The target is flagellar assembly factor FliW from Hydrogenibacillus.

Target sequence: MASVDDPVITFRRGLPGFQTYTRWRLFEEAPPFYVLEAAEAPAVALPVANPYAFYPDYAFALPDDVKDRLGPWEAPEDAVVLAVVTVRSPKEASTINLRAPIVVNVRTRLGEQVVLEDVPYSTRMPLFPKRPEPAEGRG

Starting nanobody, numbered sequentially along the chain: QLQLVESGGGLVQAGGSMRLSCAASGFTGDEYMGWHRQAPGKQRELVAKISSRGTYYDDSVKGRFTISRDNTKNTVYLQMNSLKVEDTAVYYCAAFVSDSTLVRYYWGQGTQVTVSS

Predicted structure:
Amino acid sequence: MASVDDPVITFRRGLPGFQTYTRWRLFEEAPPFYVLEAAEAPAVALPVANPYAFYPDYAFALPDDVKDRLGPWEAPEDAVVLAVVTVRSPKEASTINLRAPIVVNVRTRLGEQVVLEDVPYSTRMPLFPKRPEPAEGRG
Amino acid sequence: QLQLVESGGGLVQAGGSMRLSCAASGFTGDEYMGWHRQAPGKQRELVAKISSRGTYYDDSVKGRFTISRDNTKNTVYLQMNSLKVEDTAVYYCAAFVSDSTLVRYYWGQGTQVTVSS
Repeated sequence: MASVDDPVITFRRGLPGFQTYTRWRLFEEAPPFYVLEAAEAPAVALPVANPYAFYPDYAFALPDDVKDRLGPWEAPEDAVVLAVVTVRSPKEASTINLRAPIVVNVRTRLGEQVVLEDVPYSTRMPLFPKRPEPAEGRG
Repeated sequence: QLQLVESGGGLVQAGGSMRLSCAASGFTGDEYMGWHRQAPGKQRELVAKISSRGTYYDDSVKGRFTISRDNTKNTVYLQMNSLKVEDTAVYYCAAFVSDSTLVRYYWGQGTQVTVSS
């Protein structure tokens, strides 16, 4: 497991449900899965994932005010997009919040969870999109 | 129009080598580009990426794969050496766009790489 130099990401507006924790660390579990831990209370942790690993066509407009708050931006790779995962048993019942991505500028170390408007995504998308059933067993 | 077109895939024996190419048109050349792969029944995963700041490789391919870019041809390459059966997948060229109004990946059609034992 590789770690990202244990740097702190500042969420100046907090994260929903954890508004009092503004400083978080991002740890790699096993790509595409990660964990955000609150720096002040490491027992407070959010499982997150790279949403493009599950929904390659995921796309959204980043509101101008959010882009300004997280700036400055110098290159596309400054942006890291994460989505909160709700792990369930069985794992096929797990969901991913595509309506409210977490956007991080890794250069400024600022992040924000952004609630998207007018998008075809929900907070409880299946983590594993349903695949077409196997074709009938004819050759 | 933004377009990515992969080429160079095919069948190769384990231990062999292969070079993938991705012709990009409509891109400025400053984009964060890379190669991803998707094996049957698995999620699409990052293999390698390249930007003006450098390169990154997934641990599973580090030391065996090399990403490079020819800006004069708007082409990104993936040199794959010491191929393993586990490298079998559809390989997609990708460009990540993150500007003030749009955050998304653009993808090519994919090229199949099959590594036989």

All structures and effects on binding below are a computational model's best guesses, not measurements.

## Tyrosine at 31

Q: Is Glu31Tyr likely to make the binder stickier toward the target?

A: Yes, it is predicted to be much stickier, and this variant becomes the reference, the design that substitutions are made in and compared with. Old and new side chains in CDR1 only graze target Pro76, but binder Asp30, Tyr32 and Ser98 now rest against that proline. The benefit may therefore be indirect, through better seating of the loops.

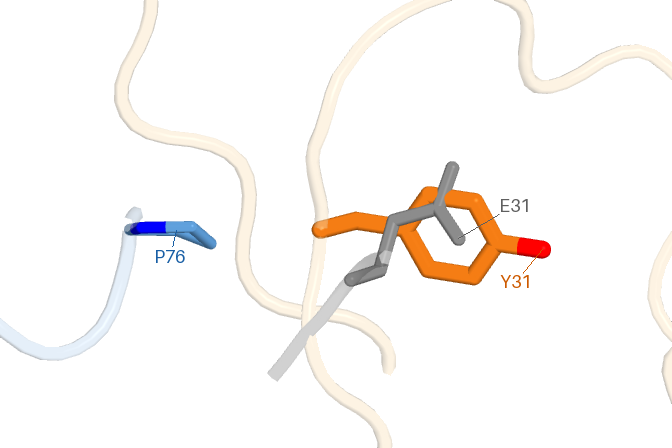
Glu31Tyr beside target Pro76, with the old side chain gray, the new one orange and the target blue. The close-ups each come from a single predicted structure, whose polar contacts are dashed; the description keeps to bonds found in a majority of the models.

## Proline at 105

Q: What does Tyr105Pro do to affinity for the target?

A: It sharply reduces predicted affinity. In the reference, Tyr105 of CDR3 lies against target Tyr52, while the proline variant cannot be placed reliably on the target. Losing the aromatic ring and constraining the backbone could both contribute.

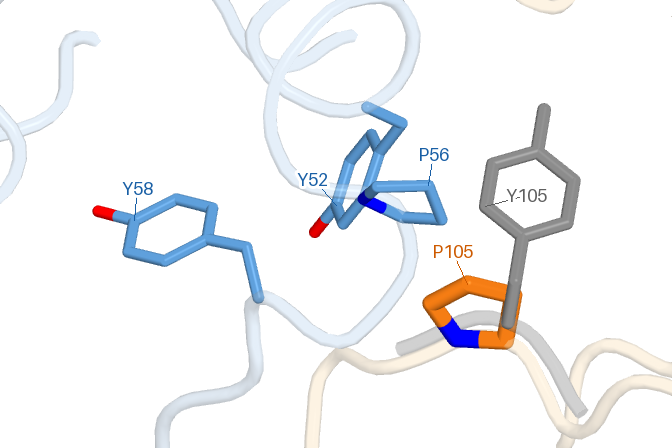
Tyr105Pro with target Tyr52, Pro56 and Tyr58.

## Glutamine at 105

Q: Does Tyr105Gln hurt binding?

A: Yes, it badly hurts predicted binding, again leaving no trustworthy bound arrangement. Glutamine lacks proline's backbone constraint, so loss of the ring against target Tyr52 is the likelier shared cause.

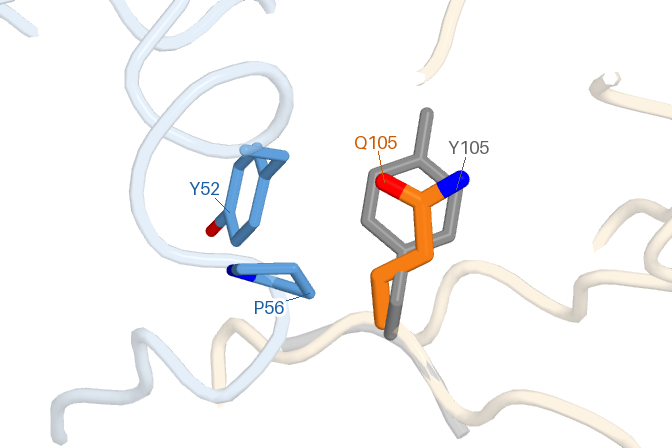
Tyr105Gln with target Tyr52 and Pro56.

## Tyrosine at 96

Q: True or false: relative to the reference, Phe96Tyr would favor binding.

A: False; it is predicted to disfavor binding. Phe96 in CDR3 sits against target Tyr52, whereas tyrosine meets target Pro76 and hydrogen-bonds to the backbone of Ala79. The new bond apparently does not repay the lost aromatic contact.

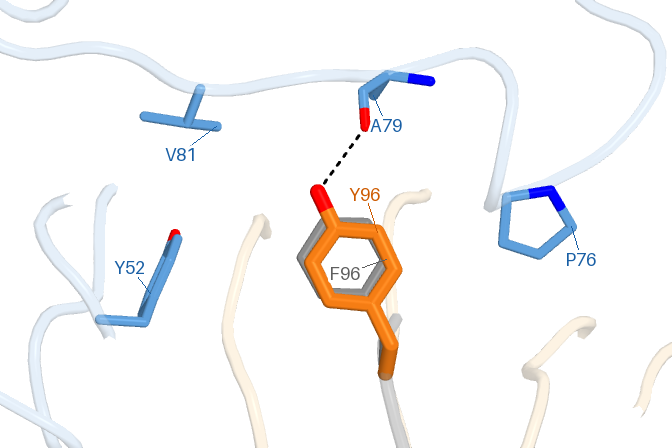
Phe96Tyr with target Tyr52, Pro76, Ala79 and Val81.

## Serine at 30

Q: Is Asp30Ser likely to make the binder stickier?

A: No, predicted binding is about the same, and the reference keeps Asp30. Either residue in this CDR1 position leans on target Pro76, suggesting that the negative charge matters little.

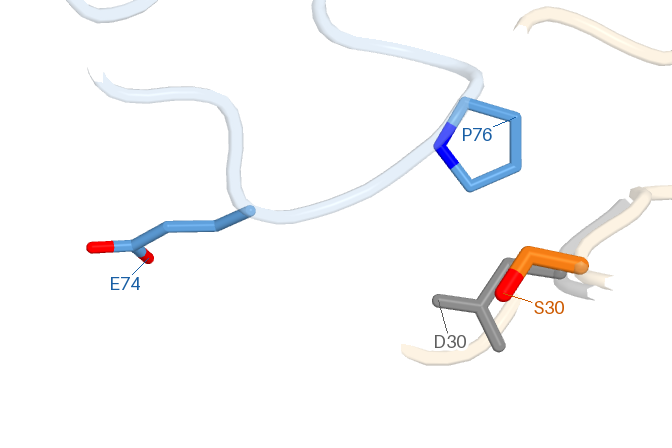
Asp30Ser with target Glu74 and Pro76.

## Asparagine at 100

Q: Please excuse the basic question, but what does Ser100Asn do to affinity?

A: It leaves predicted affinity essentially alone, so Ser100 stays. This CDR3 serine skims target Leu62, Asp64 and Lys67, and asparagine skims only Lys67. Such faint contacts probably leave little to lose.

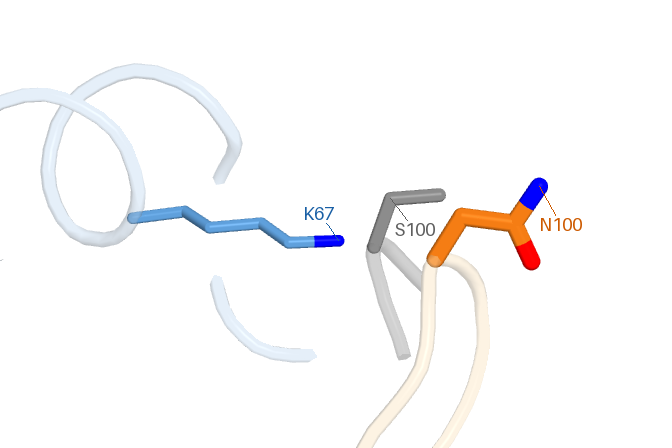
Ser100Asn with target Lys67.

## Phenylalanine at 98

Q: Does Ser98Phe hurt binding?

A: No, it is predicted to help, and Phe98 joins Tyr31 in the reference. Serine in this CDR3 position contacts only target Pro76. Phenylalanine also reaches target Leu62, Lys67, Trp73 and Ala79, plausibly filling a largely hydrophobic pocket that serine leaves open.

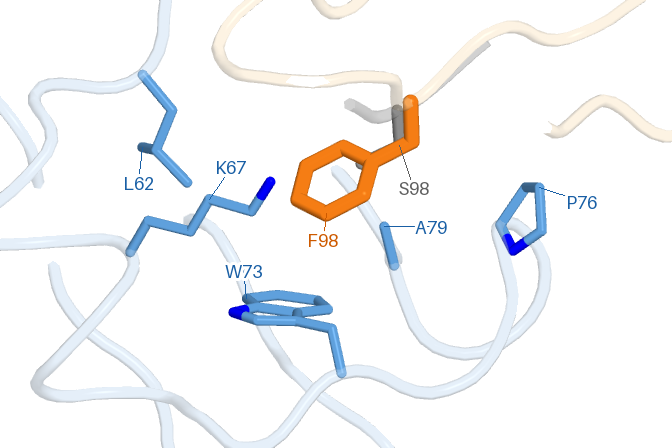
Ser98Phe with target Leu62, Lys67, Trp73, Pro76 and Ala79.

## Valine at 96

Q: True or false: Phe96Val would favor binding over the reference.

A: False; it is expected to disfavor binding strongly. Phe96 presses against target Tyr52 and Ala79, while valine merely brushes Pro76. Both valine and tyrosine give up the contact with Tyr52, which suggests that maintaining it is this position's main job.

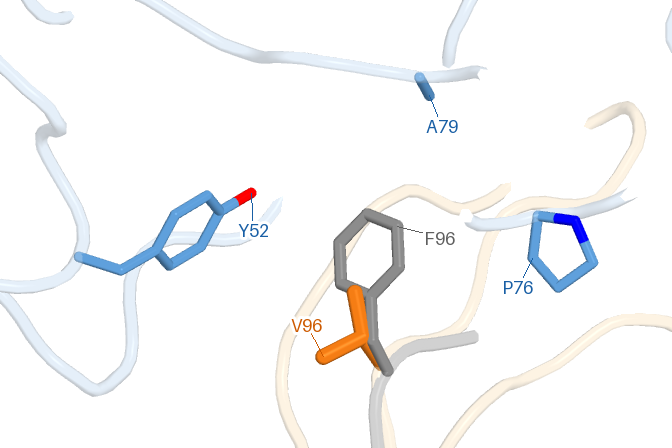
Phe96Val with target Tyr52, Pro76 and Ala79.

## Tyrosine at 102

Q: Is Leu102Tyr likely to make the binder stickier?

A: No, modelled binding is about unchanged, and Leu102 is kept. This CDR3 leucine lightly touches target Phe60 and Ala61, and tyrosine only Phe60, so the position seems peripheral. A new backbone hydrogen bond linking binder Val103 to target Tyr52 brings no evident gain.

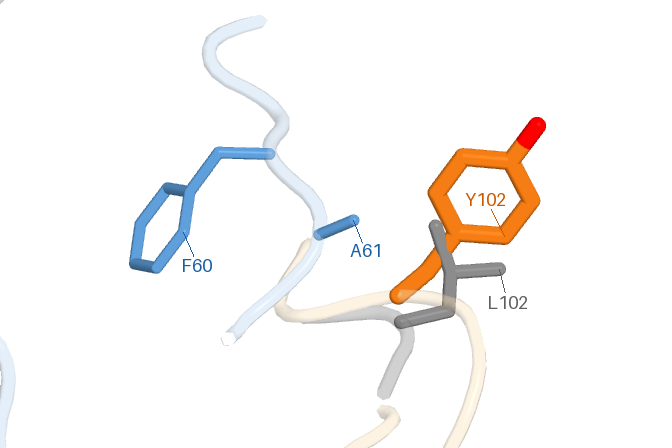
Leu102Tyr with target Phe60 and Ala61.

## Valine at 98

Q: What does Phe98Val do to affinity?

A: It greatly reduces computed affinity. Valine still meets target Pro76 and Ala79 but loses Leu62, Lys67 and Trp73. Being hydrophobic appears insufficient here without the size and shape to span the pocket.

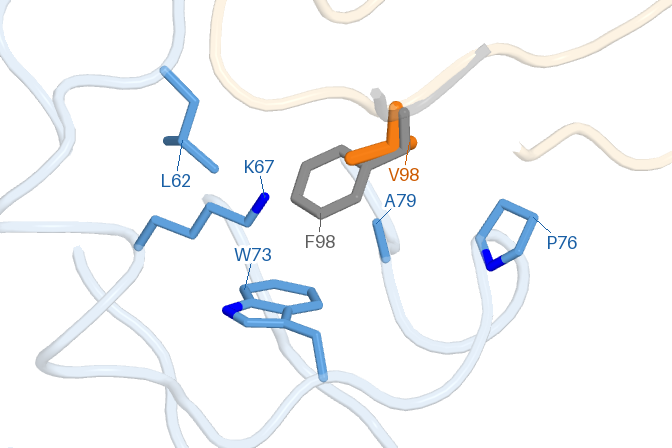
Phe98Val with target Leu62, Lys67, Trp73, Pro76 and Ala79.

## Threonine at 51

Q: Does Ser51Thr hurt binding?

A: No, it helps predicted binding, and the reference now carries Thr51 along with Tyr31 and Phe98. In this CDR2 position, both residues nestle against target Glu77 and hydrogen-bond to it. The gains lie elsewhere: binder Ser52 adds a backbone hydrogen bond to Glu77, binder Phe98 reaches target Val103, and binder Ser100 pairs its backbone with that of target Leu62. Threonine's extra methyl may steady the fit while preserving the hydroxyl.

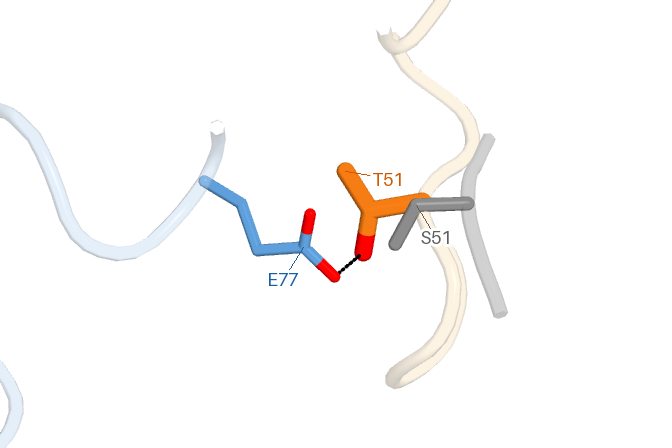
Ser51Thr with target Glu77.

## Tyrosine at 103

Q: True or false: relative to the reference, Val103Tyr in the binder would favor binding.

A: False; predicted binding is far weaker. In this CDR3 position, tyrosine keeps valine's backbone hydrogen bond and packing with target Phe60, and adds target Leu62 and Ala79. However, binder Phe98 trades target Leu62 and Val103 for Lys67, and binder Ser100 loses its backbone bond to Leu62, although binder Asp99 gains one to Lys67. The larger ring probably crowds the pocket that Phe98 occupies.

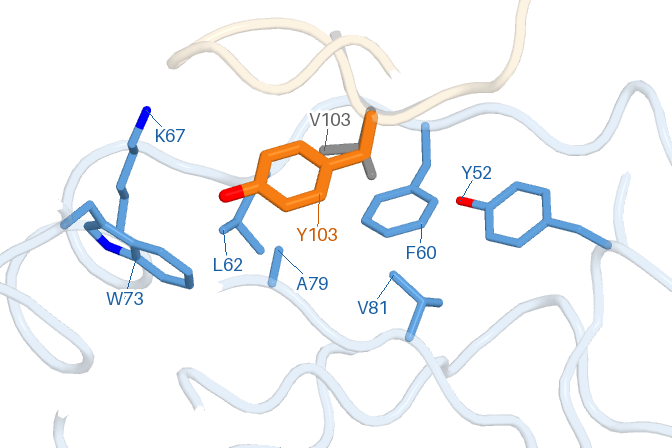
Val103Tyr with target Phe60, Leu62, Lys67, Ala79 and their neighbors.

## Isoleucine at 104

Q: Is Arg104Ile likely to make the binder stickier?

A: No, it is predicted to be much less sticky. Either residue in this CDR3 position rests on target Ala59, while binder Phe98 exchanges target Val103 for Lys67 in the variant. These contacts do not explain so large a drop.

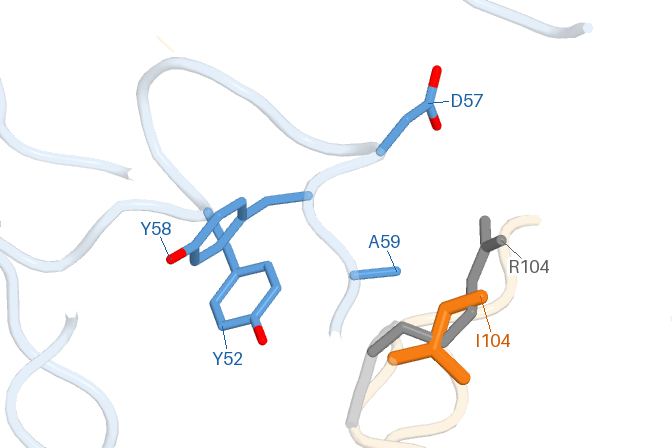
Arg104Ile with target Tyr52, Asp57, Tyr58 and Ala59.

## Tyrosine at 104

Q: What happens to affinity with Arg104Tyr?

A: Predicted affinity falls, though less than with isoleucine. Contact with target Ala59 persists, but binder Ser100 loses its hydrogen bonds to target Leu62 and Asp64, Phe98 again leaves target Val103, and binder Asp59 nears the like-charged target Glu28. Both replacements remove a positive charge near target Asp57, so electrostatics may matter, although no salt bridge is modelled there.

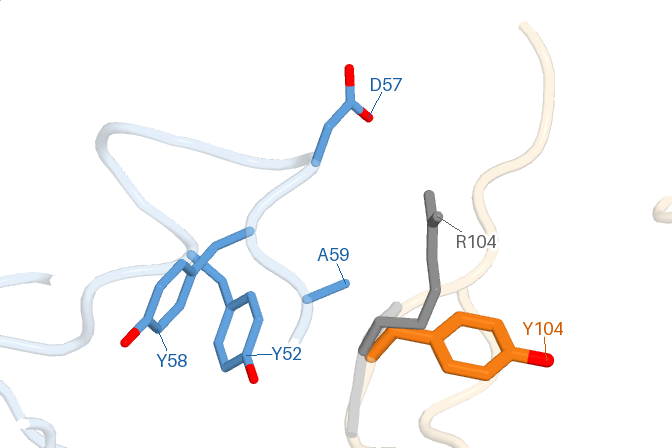
Arg104Tyr with target Tyr52, Asp57, Tyr58 and Ala59.

## Isoleucine at 105

Q: Does Tyr105Ile hurt binding?

A: Yes, it hurts modelled binding. Isoleucine still contacts target Tyr52, which may be why the penalty is milder than for proline or glutamine. Yet binder Phe98 loses target Val103, and binder Ser100 its bonds to Leu62 and Asp64. A flat ring seems to position CDR3 better than a branched side chain does.

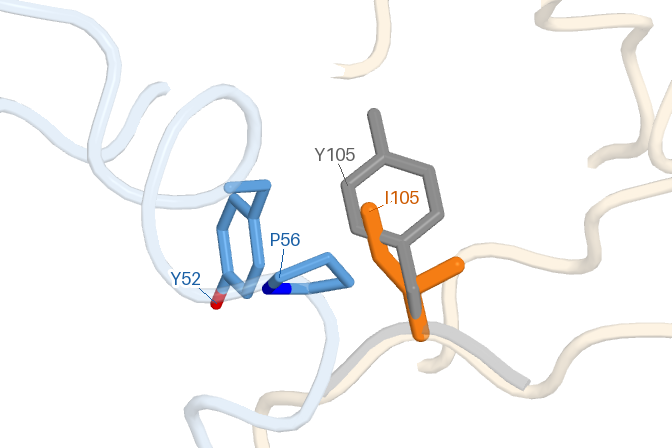
Tyr105Ile with target Tyr52 and Pro56.

## Arginine at 31

Q: True or false: Tyr31Arg would favor binding over the reference.

A: False; it is predicted to disfavor binding greatly. Like tyrosine, arginine hardly reaches target Pro76. In CDR3, binder Phe96 gains target Pro76 and Ala79, but Phe98 slips off target Val103 and Ser100 loses its hydrogen bonds. Glutamate and arginine both fare far worse than tyrosine, hinting that an uncharged ring helps organize the loops, though its direct contact cannot account for the effect.

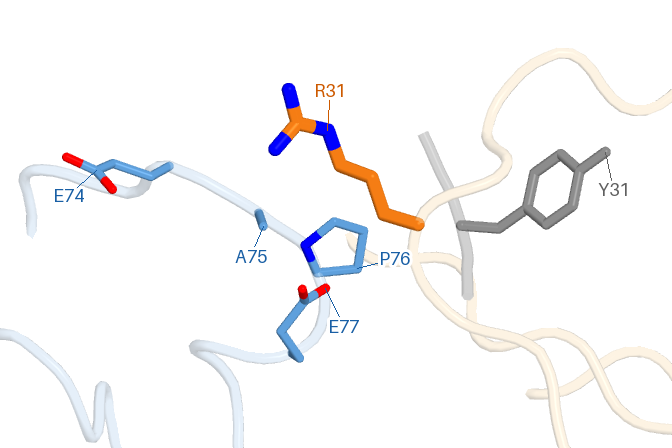
Tyr31Arg, with the old binder laid onto the new pose, beside target Glu74, Ala75, Pro76 and Glu77.

## Leucine at 98

Q: Is Phe98Leu likely to make the binder stickier?

A: No, it is expected to be less sticky. Leucine keeps target Trp73, Pro76 and Ala79 but misses target Leu62 and Val103, and the hydrogen bonds of binder Ser100 disappear. The loss is smaller than with valine, consistent with leucine filling more of the pocket.

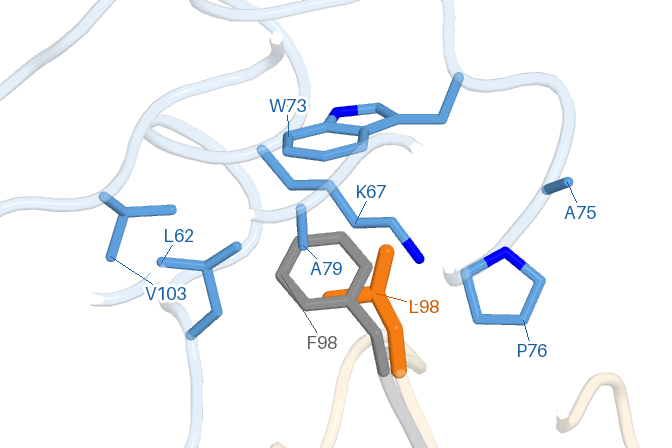
Phe98Leu with target Leu62, Trp73, Pro76, Ala79, Val103 and their neighbors.

## Arginine at 51

Q: What does Thr51Arg do to affinity?

A: It steeply reduces predicted affinity. Arginine lies against target Glu77 but loses threonine's hydrogen bond and forms no salt bridge, despite the opposite charges. Binder Phe98 also loses target Val103, and binder Ser100 its hydrogen bonds. The site seems to suit a short side chain with a hydroxyl.

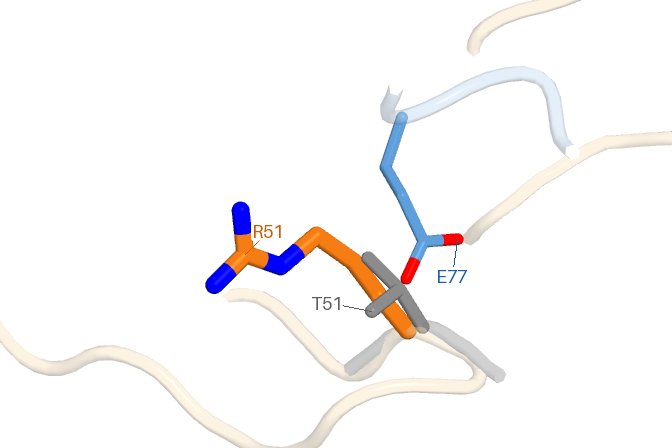
Thr51Arg with target Glu77.

## What FliW wants from a binder

The best design is Glu31Tyr/Ser51Thr/Ser98Phe. It is predicted to bind far better than the starting nanobody, and its interface is modelled with confidence.

Final sequence: QLQLVESGGGLVQAGGSMRLSCAASGFTGDYYMGWHRQAPGKQRELVAKITSRGTYYDDSVKGRFTISRDNTKNTVYLQMNSLKVEDTAVYYCAAFVFDSTLVRYYWGQGTQVTVSS

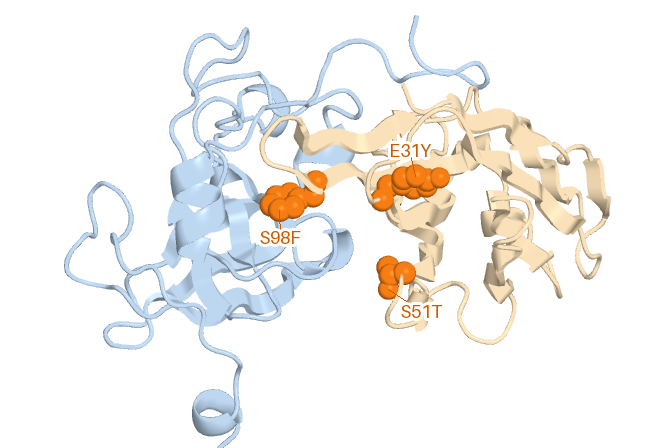
The whole final complex, with the target pale blue, the binder pale orange and the side chains that differ from the start as orange spheres.

In CDR3, the predictions favor aromatic rings at specific places. Binder Phe98 fills the pocket of target Leu62, Trp73, Pro76, Ala79 and Val103, while binder Phe96 and Tyr105 lie against target Tyr52. Backbone hydrogen bonds tie binder Ser100 and Val103 to target Leu62 and Phe60, with a compact valine preferred at 103 and arginine at 104. In CDR2, the predictions favor threonine at 51, offering a hydroxyl to target Glu77. In CDR1, they favor tyrosine at 31, probably as indirect support. Binder positions 30, 100 and 102 tolerate the substitutions tried.

The predictions argue against replacing the rings at 96, 98 or 105 with nonaromatic side chains, adding a hydroxyl at 96, putting a charge at 31, adding much bulk at 51 or 103, or exchanging Arg104 for a hydrophobic or aromatic residue. Extra contacts are not enough for better predicted binding when they come at the expense of those already holding CDR3 in place.